The target was a DUF4325 domain-containing protein from Methanomassiliicoccales, possibly represented here by a single domain, and the binder was an 80-residue miniprotein.

Target sequence: MSIYNEMEFDIGDHLSEDLATRNGASRFFELIESSRADMVVINFEKVQSITRSFADEYIKCKRASSMTIREENVPTNVRKMLEIVSASVEKKQVVNIEELNISPL

Starting binder: GEIIVKVNGKEFVVEVEESENEAKFKFYLNNTLYTITITKTGLIDDTTEDDEDLTEEEEQILSELIKQLRRYFFEYILRR

Here is the predicted structure of the unmutated complex.
């Protein structure tokens, strides 16, 4: 009997095929965190689109979570939006550091 | 221009501002103005920062609105 618990969540079934709002993202993370699983697999197979607001909150929640999260079946447009949001946050931090007159290497 | 989008038996008046590579859609949901920009690359940008506490039903309505606007953009605006 395994004590390692992995749960899969179809985010499209729990929310929508079109992932729209920051509150939707945060409530989804409340749901998966309540599961107390060791690993959560988030299945995007039914997702057709994602807004920037949803993606931004999703990434923030994912980074704040202590859970191990694996994403599956991520459509190309969703993956691109998630990458854009992730890179934008990192670039914003770097730009702010350079504006404080920190010499780039 | 304006279009009417029907979701769950409710009608939403949506203002449409078209450009070569994108369209901007404005509508009210629960007295909050939403602005949704859809680009030809499939990115959907929402510039409305007042994500008020929508009920789960209202969030589902918003997602369906975005679905209909995504289809309208790609099937009618880009194909014209």
């Amino acid at each position: 009997m395994s004590i390692y618990n992995e749960m899969e969540f179809d985010i499209g079934d729990h929310l929508s095929e079109d992932l729209a709002t920051r509150n939707g993202a945060s409530r989804f993370f409340e749901l998966i965190e309540s599961s107390r699983a060791d690993m959560v697999v988030i299945n995007f197979e039914k997702v057709q689109s994602i807004t920037r607001s949803f993606a931004d909150e999703y990434i923030k929640c994912k980074r704040a979570s202590s859970m191990t999260i694996r994403e599956e079946n991520v459509p190309t447009n969703v993956r691109k939006m998630l990458e854009i949001v992730s890179a934008s946050v990192e670039k914003k931090q770097v730009v702010n550091i350079e504006e404080l007159n920190i010499s780039p290497l | 221009g304006e279009i009417i989008v029907k979701v769950n038996g409710k009608e939403f008046v949506v203002e449409v501002e078209e450009s070569e590579n994108e369209a901007k859609f404005k509508f009210y949901l629960n007295n909050t103005l939403y602005t949704i920009t859809i680009t030809k690359t499939g990115l959907i940008d929402d510039t409305t920062e007042d994500d008020e506490d929508l009920t789960e039903e209202e969030e589902q309505i918003l997602s369906e609105l975005i679905k209909q606007l995504r289809r309208y953009f790609f099937e009618y605006i880009l194909r014209r």

The site on the target comprised loops at Ser16–Thr21 and Gln48–Thr51 and neighbouring helical residues, including Asn23, Arg27, Arg52, Ser53 and Met81. The starting binder faced it with its fifth strand, its helix and the loop between them. All structures and binding changes described here were computed by prediction, and none was measured in the laboratory. Each mutant was made from, and compared with, the best binder so far, termed the reference.

## Mutant 1

D46S/D51G/R70Q reduced predicted binding and was discarded. In the starting binder, strand residue Asp46 hydrogen-bonded to target Ser53, loop residue Asp51 to the backbone of target Arg22, and helix residue Arg70 formed a salt bridge with target Asp18. All these charges were removed together and the mutant could not be docked reliably, so no single loss could be blamed.

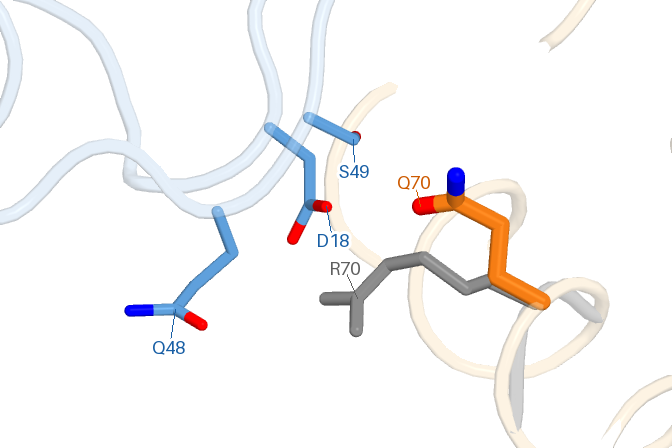
R70Q overlaid on the reference pose near target Asp18, Gln48 and Ser49, with the old side chain gray, the new one orange and target residues blue. Only one of the repeated predictions is pictured each time, with dashes for its possible hydrogen bonds; the description keeps to bonds found in a majority of the models.

## Mutant 2

With D45E/S63P, predicted binding was much stronger, and this mutant became the reference. On the strand, the longer Glu45 kept the salt bridge to target Arg52. In the helix, Pro63 exchanged serine's hydrogen bond to the backbone of target Asp18 for packing against target Ala20. Binder Asp46 also gained contact with target Thr51, and binder Glu52 a salt bridge with target Arg22, suggesting a better overall fit to which either substitution could have contributed.

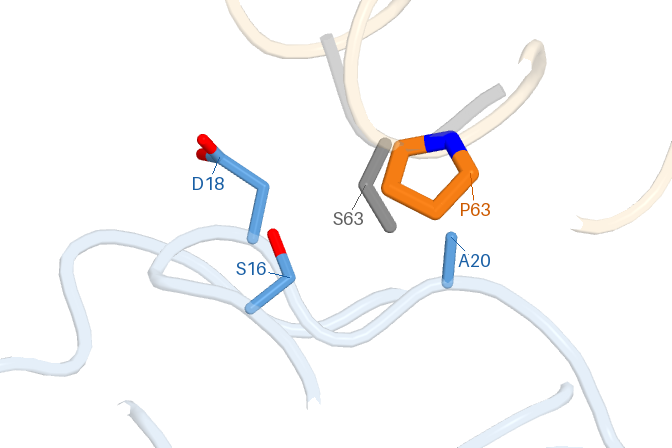
S63P beside target Ser16, Asp18 and Ala20.

## Mutant 3

I44L/R70E greatly weakened predicted binding and was rejected, with no dependable pose remaining. Strand residue Ile44 had rested against target Ser49, and Arg70 had paired with target Asp18. Glutamate would be expected to repel that aspartate, although leucine's different branching may also have disturbed the strand.

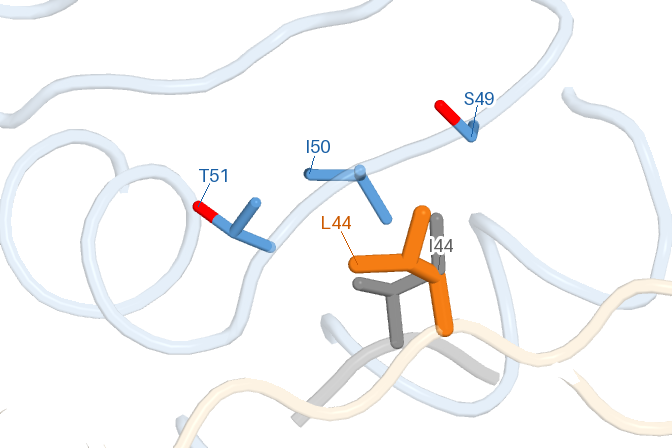
I44L beside target Ser49, Ile50 and Thr51.

## Mutant 4

Predicted binding also fell sharply with D46E/I66T/K67N, which was set aside. Asp46 had hydrogen-bonded to the backbone of target Arg52 and Ser53 and to the serine side chain, an arrangement that a longer acid might overshoot. In the helix, Ile66 and Lys67 had packed against target Ala20 and Asp18, respectively. The mutant's placement was too uncertain to separate these effects.

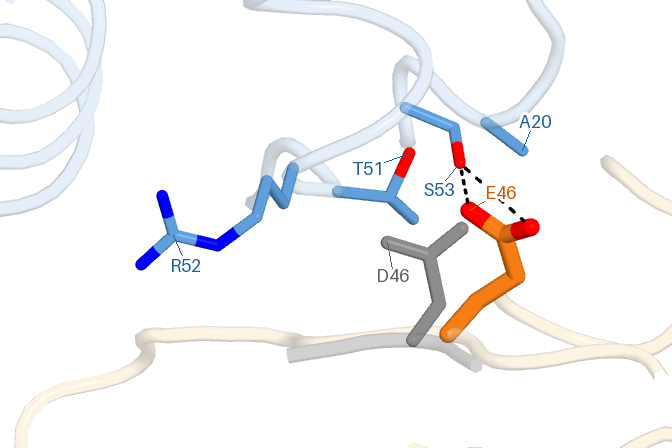
D46E among target Ala20, Thr51, Arg52 and Ser53.

## Mutant 5

E52Q alone improved predicted binding and was carried forward. This loop residue gave up its salt bridge and packing with target Arg22 and instead hydrogen-bonded to target Ser53. The ion pair was evidently dispensable, perhaps because exposed charges gain little by pairing in water.

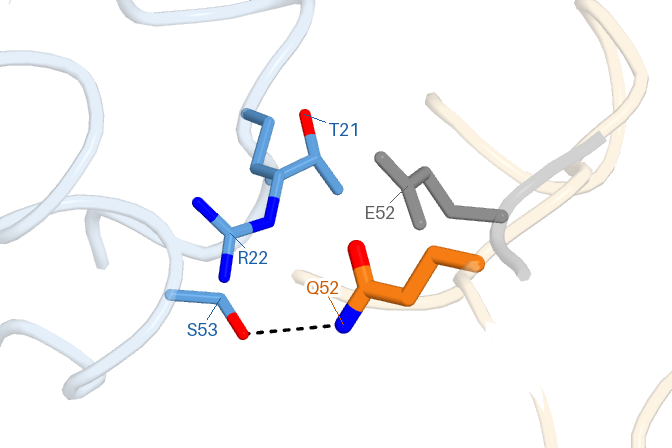
E52Q with target Thr21, Arg22 and Ser53.

## Mutant 6

For E59W/P63S, predicted binding was far weaker, and the reference was kept. Helix residue Glu59 had hydrogen-bonded to target Thr21 and Asn23, where tryptophan may have been too bulky. Returning to Ser63 also removed the proline that lay against target Ala20. No reliable complex emerged to distinguish these possibilities.

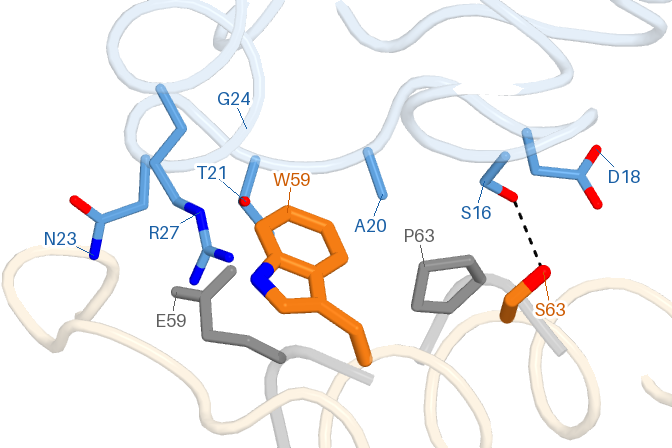
E59W/P63S facing target residues including Ala20, Thr21 and Asn23.

## Mutant 7

V13P/I66V gave stronger predicted binding and became the reference. Position 13, on the second strand, had no consistent target contact before or after. Val66, like the larger isoleucine, only grazed target Asp18, Ala20, Ser49 and Thr51. The contacts did not explain the gain.

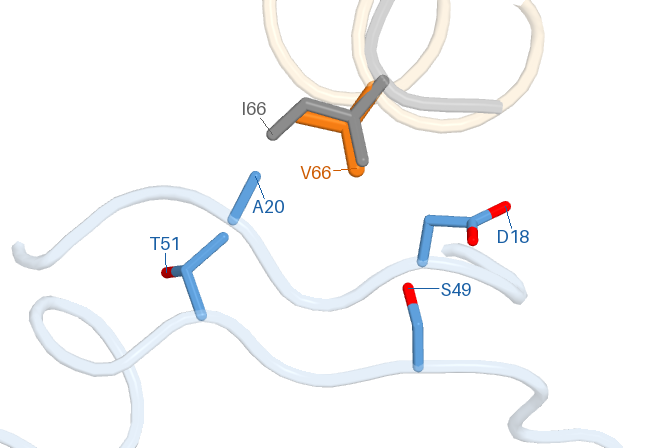
I66V near target Asp18, Ala20, Ser49 and Thr51.

## Mutant 8

D53Q/P63D reduced predicted binding severely and was not retained. Binder Asp53, in the loop, had made no lasting target contact, whereas Pro63 had packed on target Ala20. Exchanging that nonpolar ring for a charge seemed the likelier cause, but the mutant yielded no trustworthy pose to confirm it.

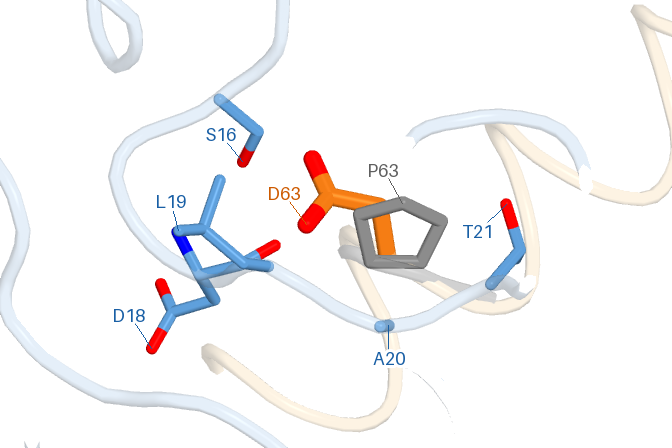
P63D overlaid on the reference pose beside target Ser16, Asp18, Leu19, Ala20 and Thr21.

## Mutant 9

Predicted binding was essentially unchanged by E45W/Q52V, so the reference stood. Trp45 lost the salt bridge to target Arg52 but lay against that residue and target Met81 and Ile84, and this hydrophobic packing may have compensated. Binder Gln52 no longer held a steady target contact in the reference, and valine made none either.

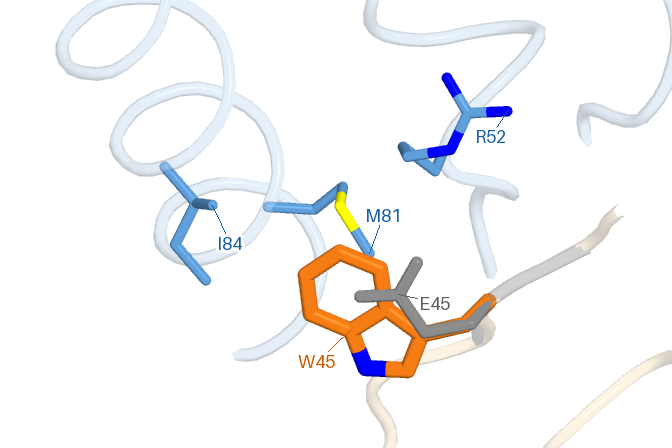
E45W against target Arg52, Met81 and Ile84.

## Mutant 10

D53Q by itself left predicted binding about the same and was not adopted. Neither side chain engaged the target consistently. This implicated P63D, alone or in combination with D53Q, in the decline of mutant 8.

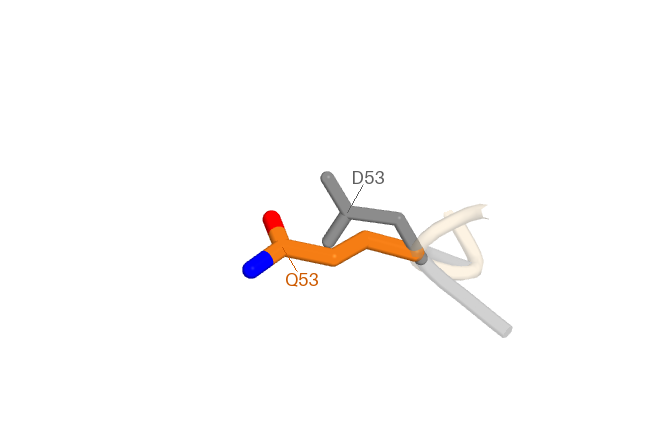
D53Q, with no target residue close enough to be drawn.

## Mutant 11

Q52M/E59I/P63D improved predicted binding and replaced the reference. Met52 only brushed target Asn23. Ile59 traded glutamate's hydrogen bonds for packing on target Asn23 and Gly24, while Asp63 lay against target Ser16 and Asp18 and hydrogen-bonded to the backbone of target Ala20. Binder Leu54, Glu56 and Val66 gained packing on target Asn23, Arg27 and Ala20, respectively, although Asp46 lost its contact with target Thr51.

The contrast with mutant 8 suggested that Asp63 depended on its surroundings. Removing the acid at position 59, a helical turn away, may have relieved repulsion and let the helix settle, but no substitution was tested alone.

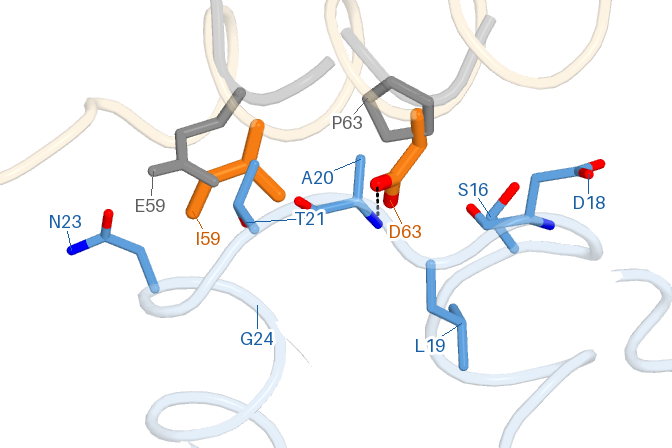
E59I/P63D along target residues including Ser16, Asp18, Ala20, Asn23 and Gly24.

## Mutant 12

S19L/N30A/T48M made predicted binding much weaker and was dropped. All were loop substitutions, and binder positions 19 and 30 made no stable target contact in either form. Met48 newly reached target Ala20 and Thr51, and Lys67 reached target Glu17. However, Leu54 lost its packing on target Thr21 and Asn23, and Asp63 its packing on target Asp18, suggesting that the binder had shifted.

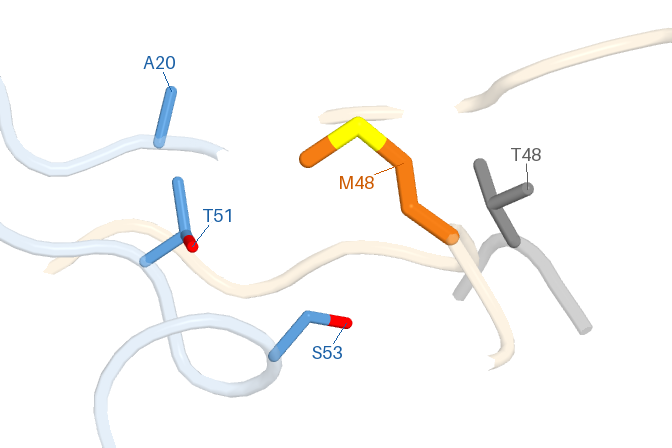
T48M near target Ala20, Thr51 and Ser53.

## Mutant 13

T48M on its own had no appreciable effect on predicted binding and was not kept. Unlike threonine, methionine packed on target Ala20 and Thr21, and the backbone of binder Met52 gained a hydrogen bond to target Asn23, without net benefit. The loss in mutant 12 therefore probably involved S19L or N30A, perhaps through the binder's own fold.

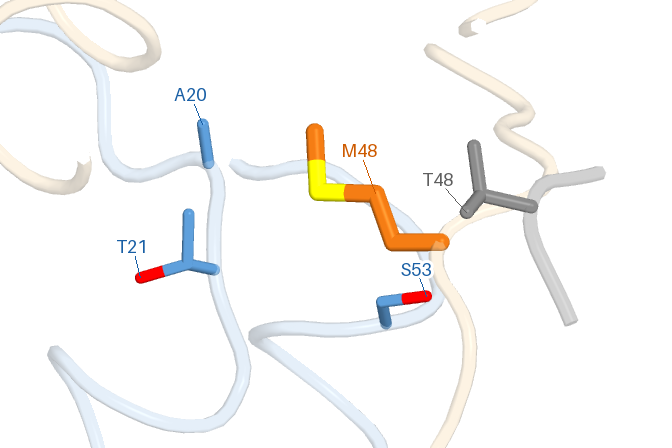
T48M near target Ala20, Thr21 and Ser53.

## Mutant 14

With T48M/L69I, predicted binding was reduced, and the reference remained. Met48 again met target Ala20 and Thr21, but Asp63 lost its packing on target Asp18. Since T48M alone was neutral, L69I was implicated, although helix position 69 had no regular target contact. A β-branched residue there may have altered how the helix sat within the binder.

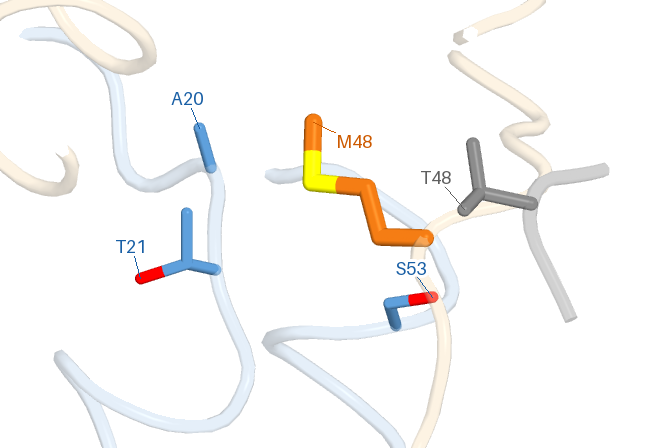
T48M beside target Ala20, Thr21 and Ser53.

## Mutant 15

A large drop in predicted binding followed T41Q/I59T/V66K, which was rejected. Loop residue Thr41 had only skimmed target Asn77, whereas Ile59 had packed on target Asn23 and Gly24, and Val66 on target Asp18 and Ala20. Making both helix positions polar, one with a long charged side chain, plausibly spoiled this fit, though no credible pose was obtained.

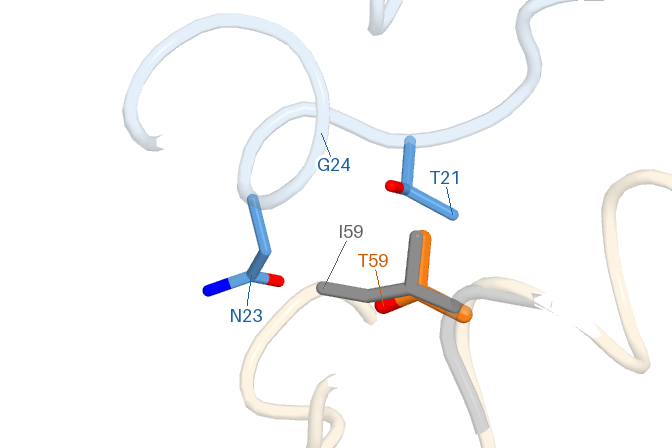
I59T overlaid on the reference pose near target Thr21, Asn23 and Gly24.

## Mutant 16

T35S/T39A/T41D left predicted binding effectively unchanged and was not taken further. Positions 35 and 39, on the fourth strand, had no persistent target contact, and Asp41 touched target Asn77 as lightly as threonine had, consistent with a peripheral role.

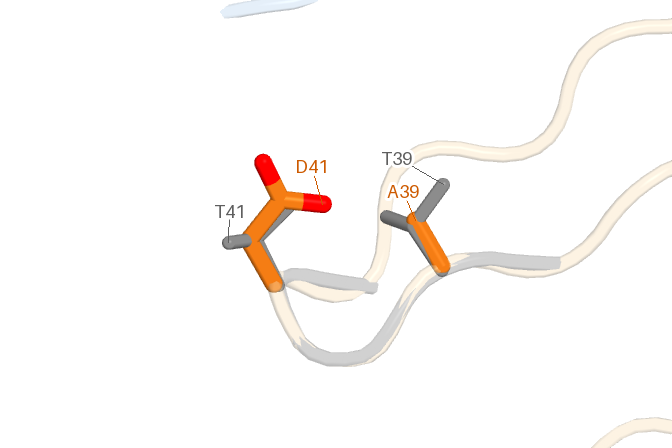
T39A/T41D, with no target residue near enough to be shown.

## Mutant 17

D53Q, retested in the current reference, again made little difference to predicted binding and was not retained. Binder Asp53 now hydrogen-bonded to target Asn23, which glutamine scarcely reached. Around target Arg27, a backbone hydrogen bond from Leu54 and packing by Ile59 appeared as packing by Glu56 was lost. These changes may have cancelled out.

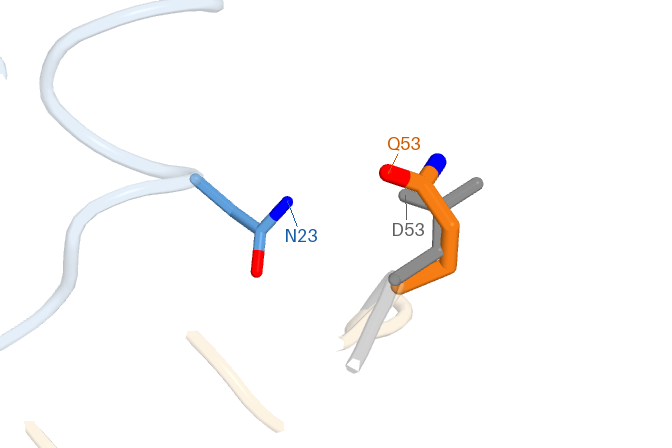
D53Q beside target Asn23.

## Mutant 18

Predicted binding was similarly unchanged with E57R/E64D, and the reference was kept. Neither helix position contacted the target steadily before or after, which probably explained why a charge reversal and a shorter acid were tolerated.

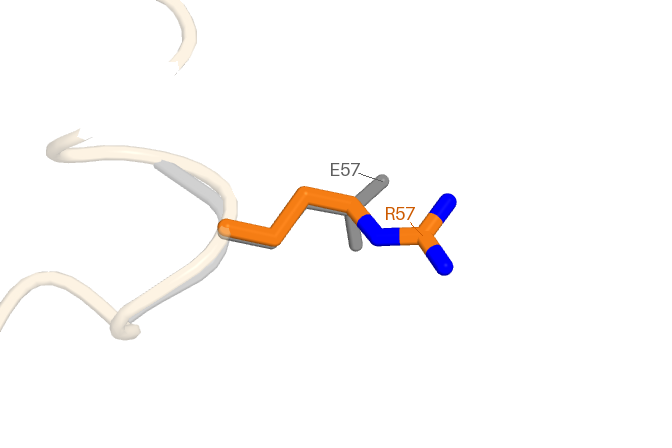
E57R, with no target residue within drawing range.

## Mutant 19

E45R/D46S/K67Y weakened predicted binding greatly and was discarded. Arg45 replaced the acidic partner of target Arg52 with a like charge, Ser46 removed the carboxylate that bonded to target Arg52 and Ser53, and Tyr67 replaced the lysine lying against target Asp18. Each was a plausible cause, and the mutant could not be placed with confidence.

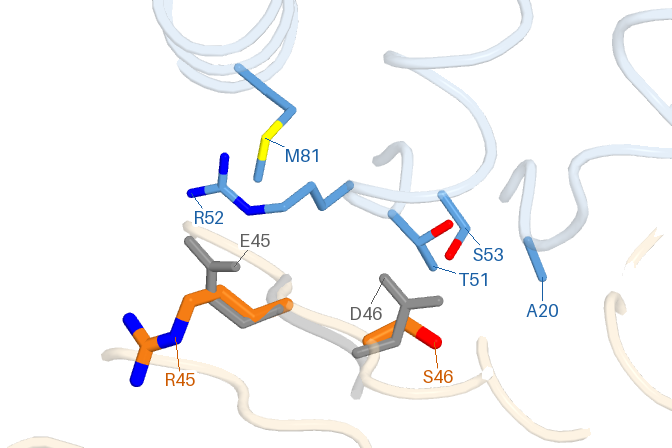
E45R/D46S overlaid on the reference pose near target Ala20, Thr51, Arg52, Ser53 and Met81.

## The resulting binder

The best design was mutant 11, which carried V13P/D45E/E52M/E59I/S63D/I66V relative to the start. Its interface was modelled with confidence, and its predicted binding was far stronger than that of the starting binder.

Final binder: GEIIVKVNGKEFPVEVEESENEAKFKFYLNNTLYTITITKTGLIEDTTEDDMDLTEEEIQILDELVKQLRRYFFEYILRR

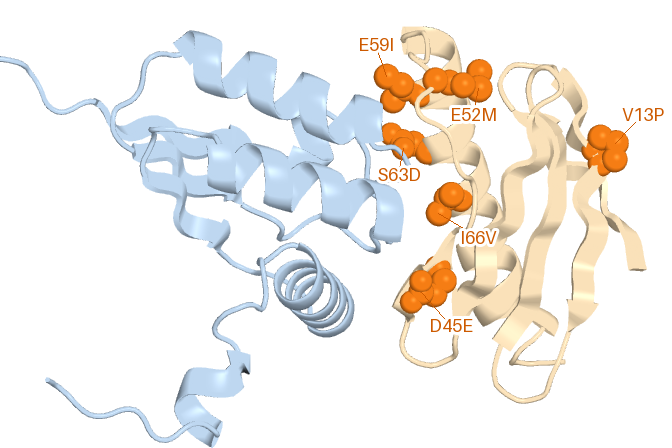
The final complex, with the target pale blue, the binder pale orange and side chains differing from the start as orange spheres.

On the binder's strand, the predictions favored Leu43 against target Met81, Ile44 pairing backbone to backbone with target Arg52, and a short acid at position 46 bonding to target Arg52 and Ser53. Position 45 suited glutamate, which paired with target Arg52, although tryptophan packing on the adjacent hydrophobic patch was tolerated.

On the helix, they favored compact hydrophobic residues at 59 and 66, against target Asn23–Gly24 and Asp18/Ala20, with Lys67 and Arg70 beside target Asp18 and Glu56 beside target Arg27. Position 63 suited proline or, alongside Met52 and Ile59, an aspartate bonding to the backbone of target Ala20. Loop position 52 did better without its acid, while extra packing at 48 brought no gain.

The predictions argued against replacing Asp46 or Arg70, placing like charges opposite target Arg52 or Asp18, and putting tryptophan at 59 or polar residues at 66, although each warning rested on combined substitutions. They also favored leaving binder Ser19, Asn30 and Leu69 intact, since changes away from the interface were not always harmless.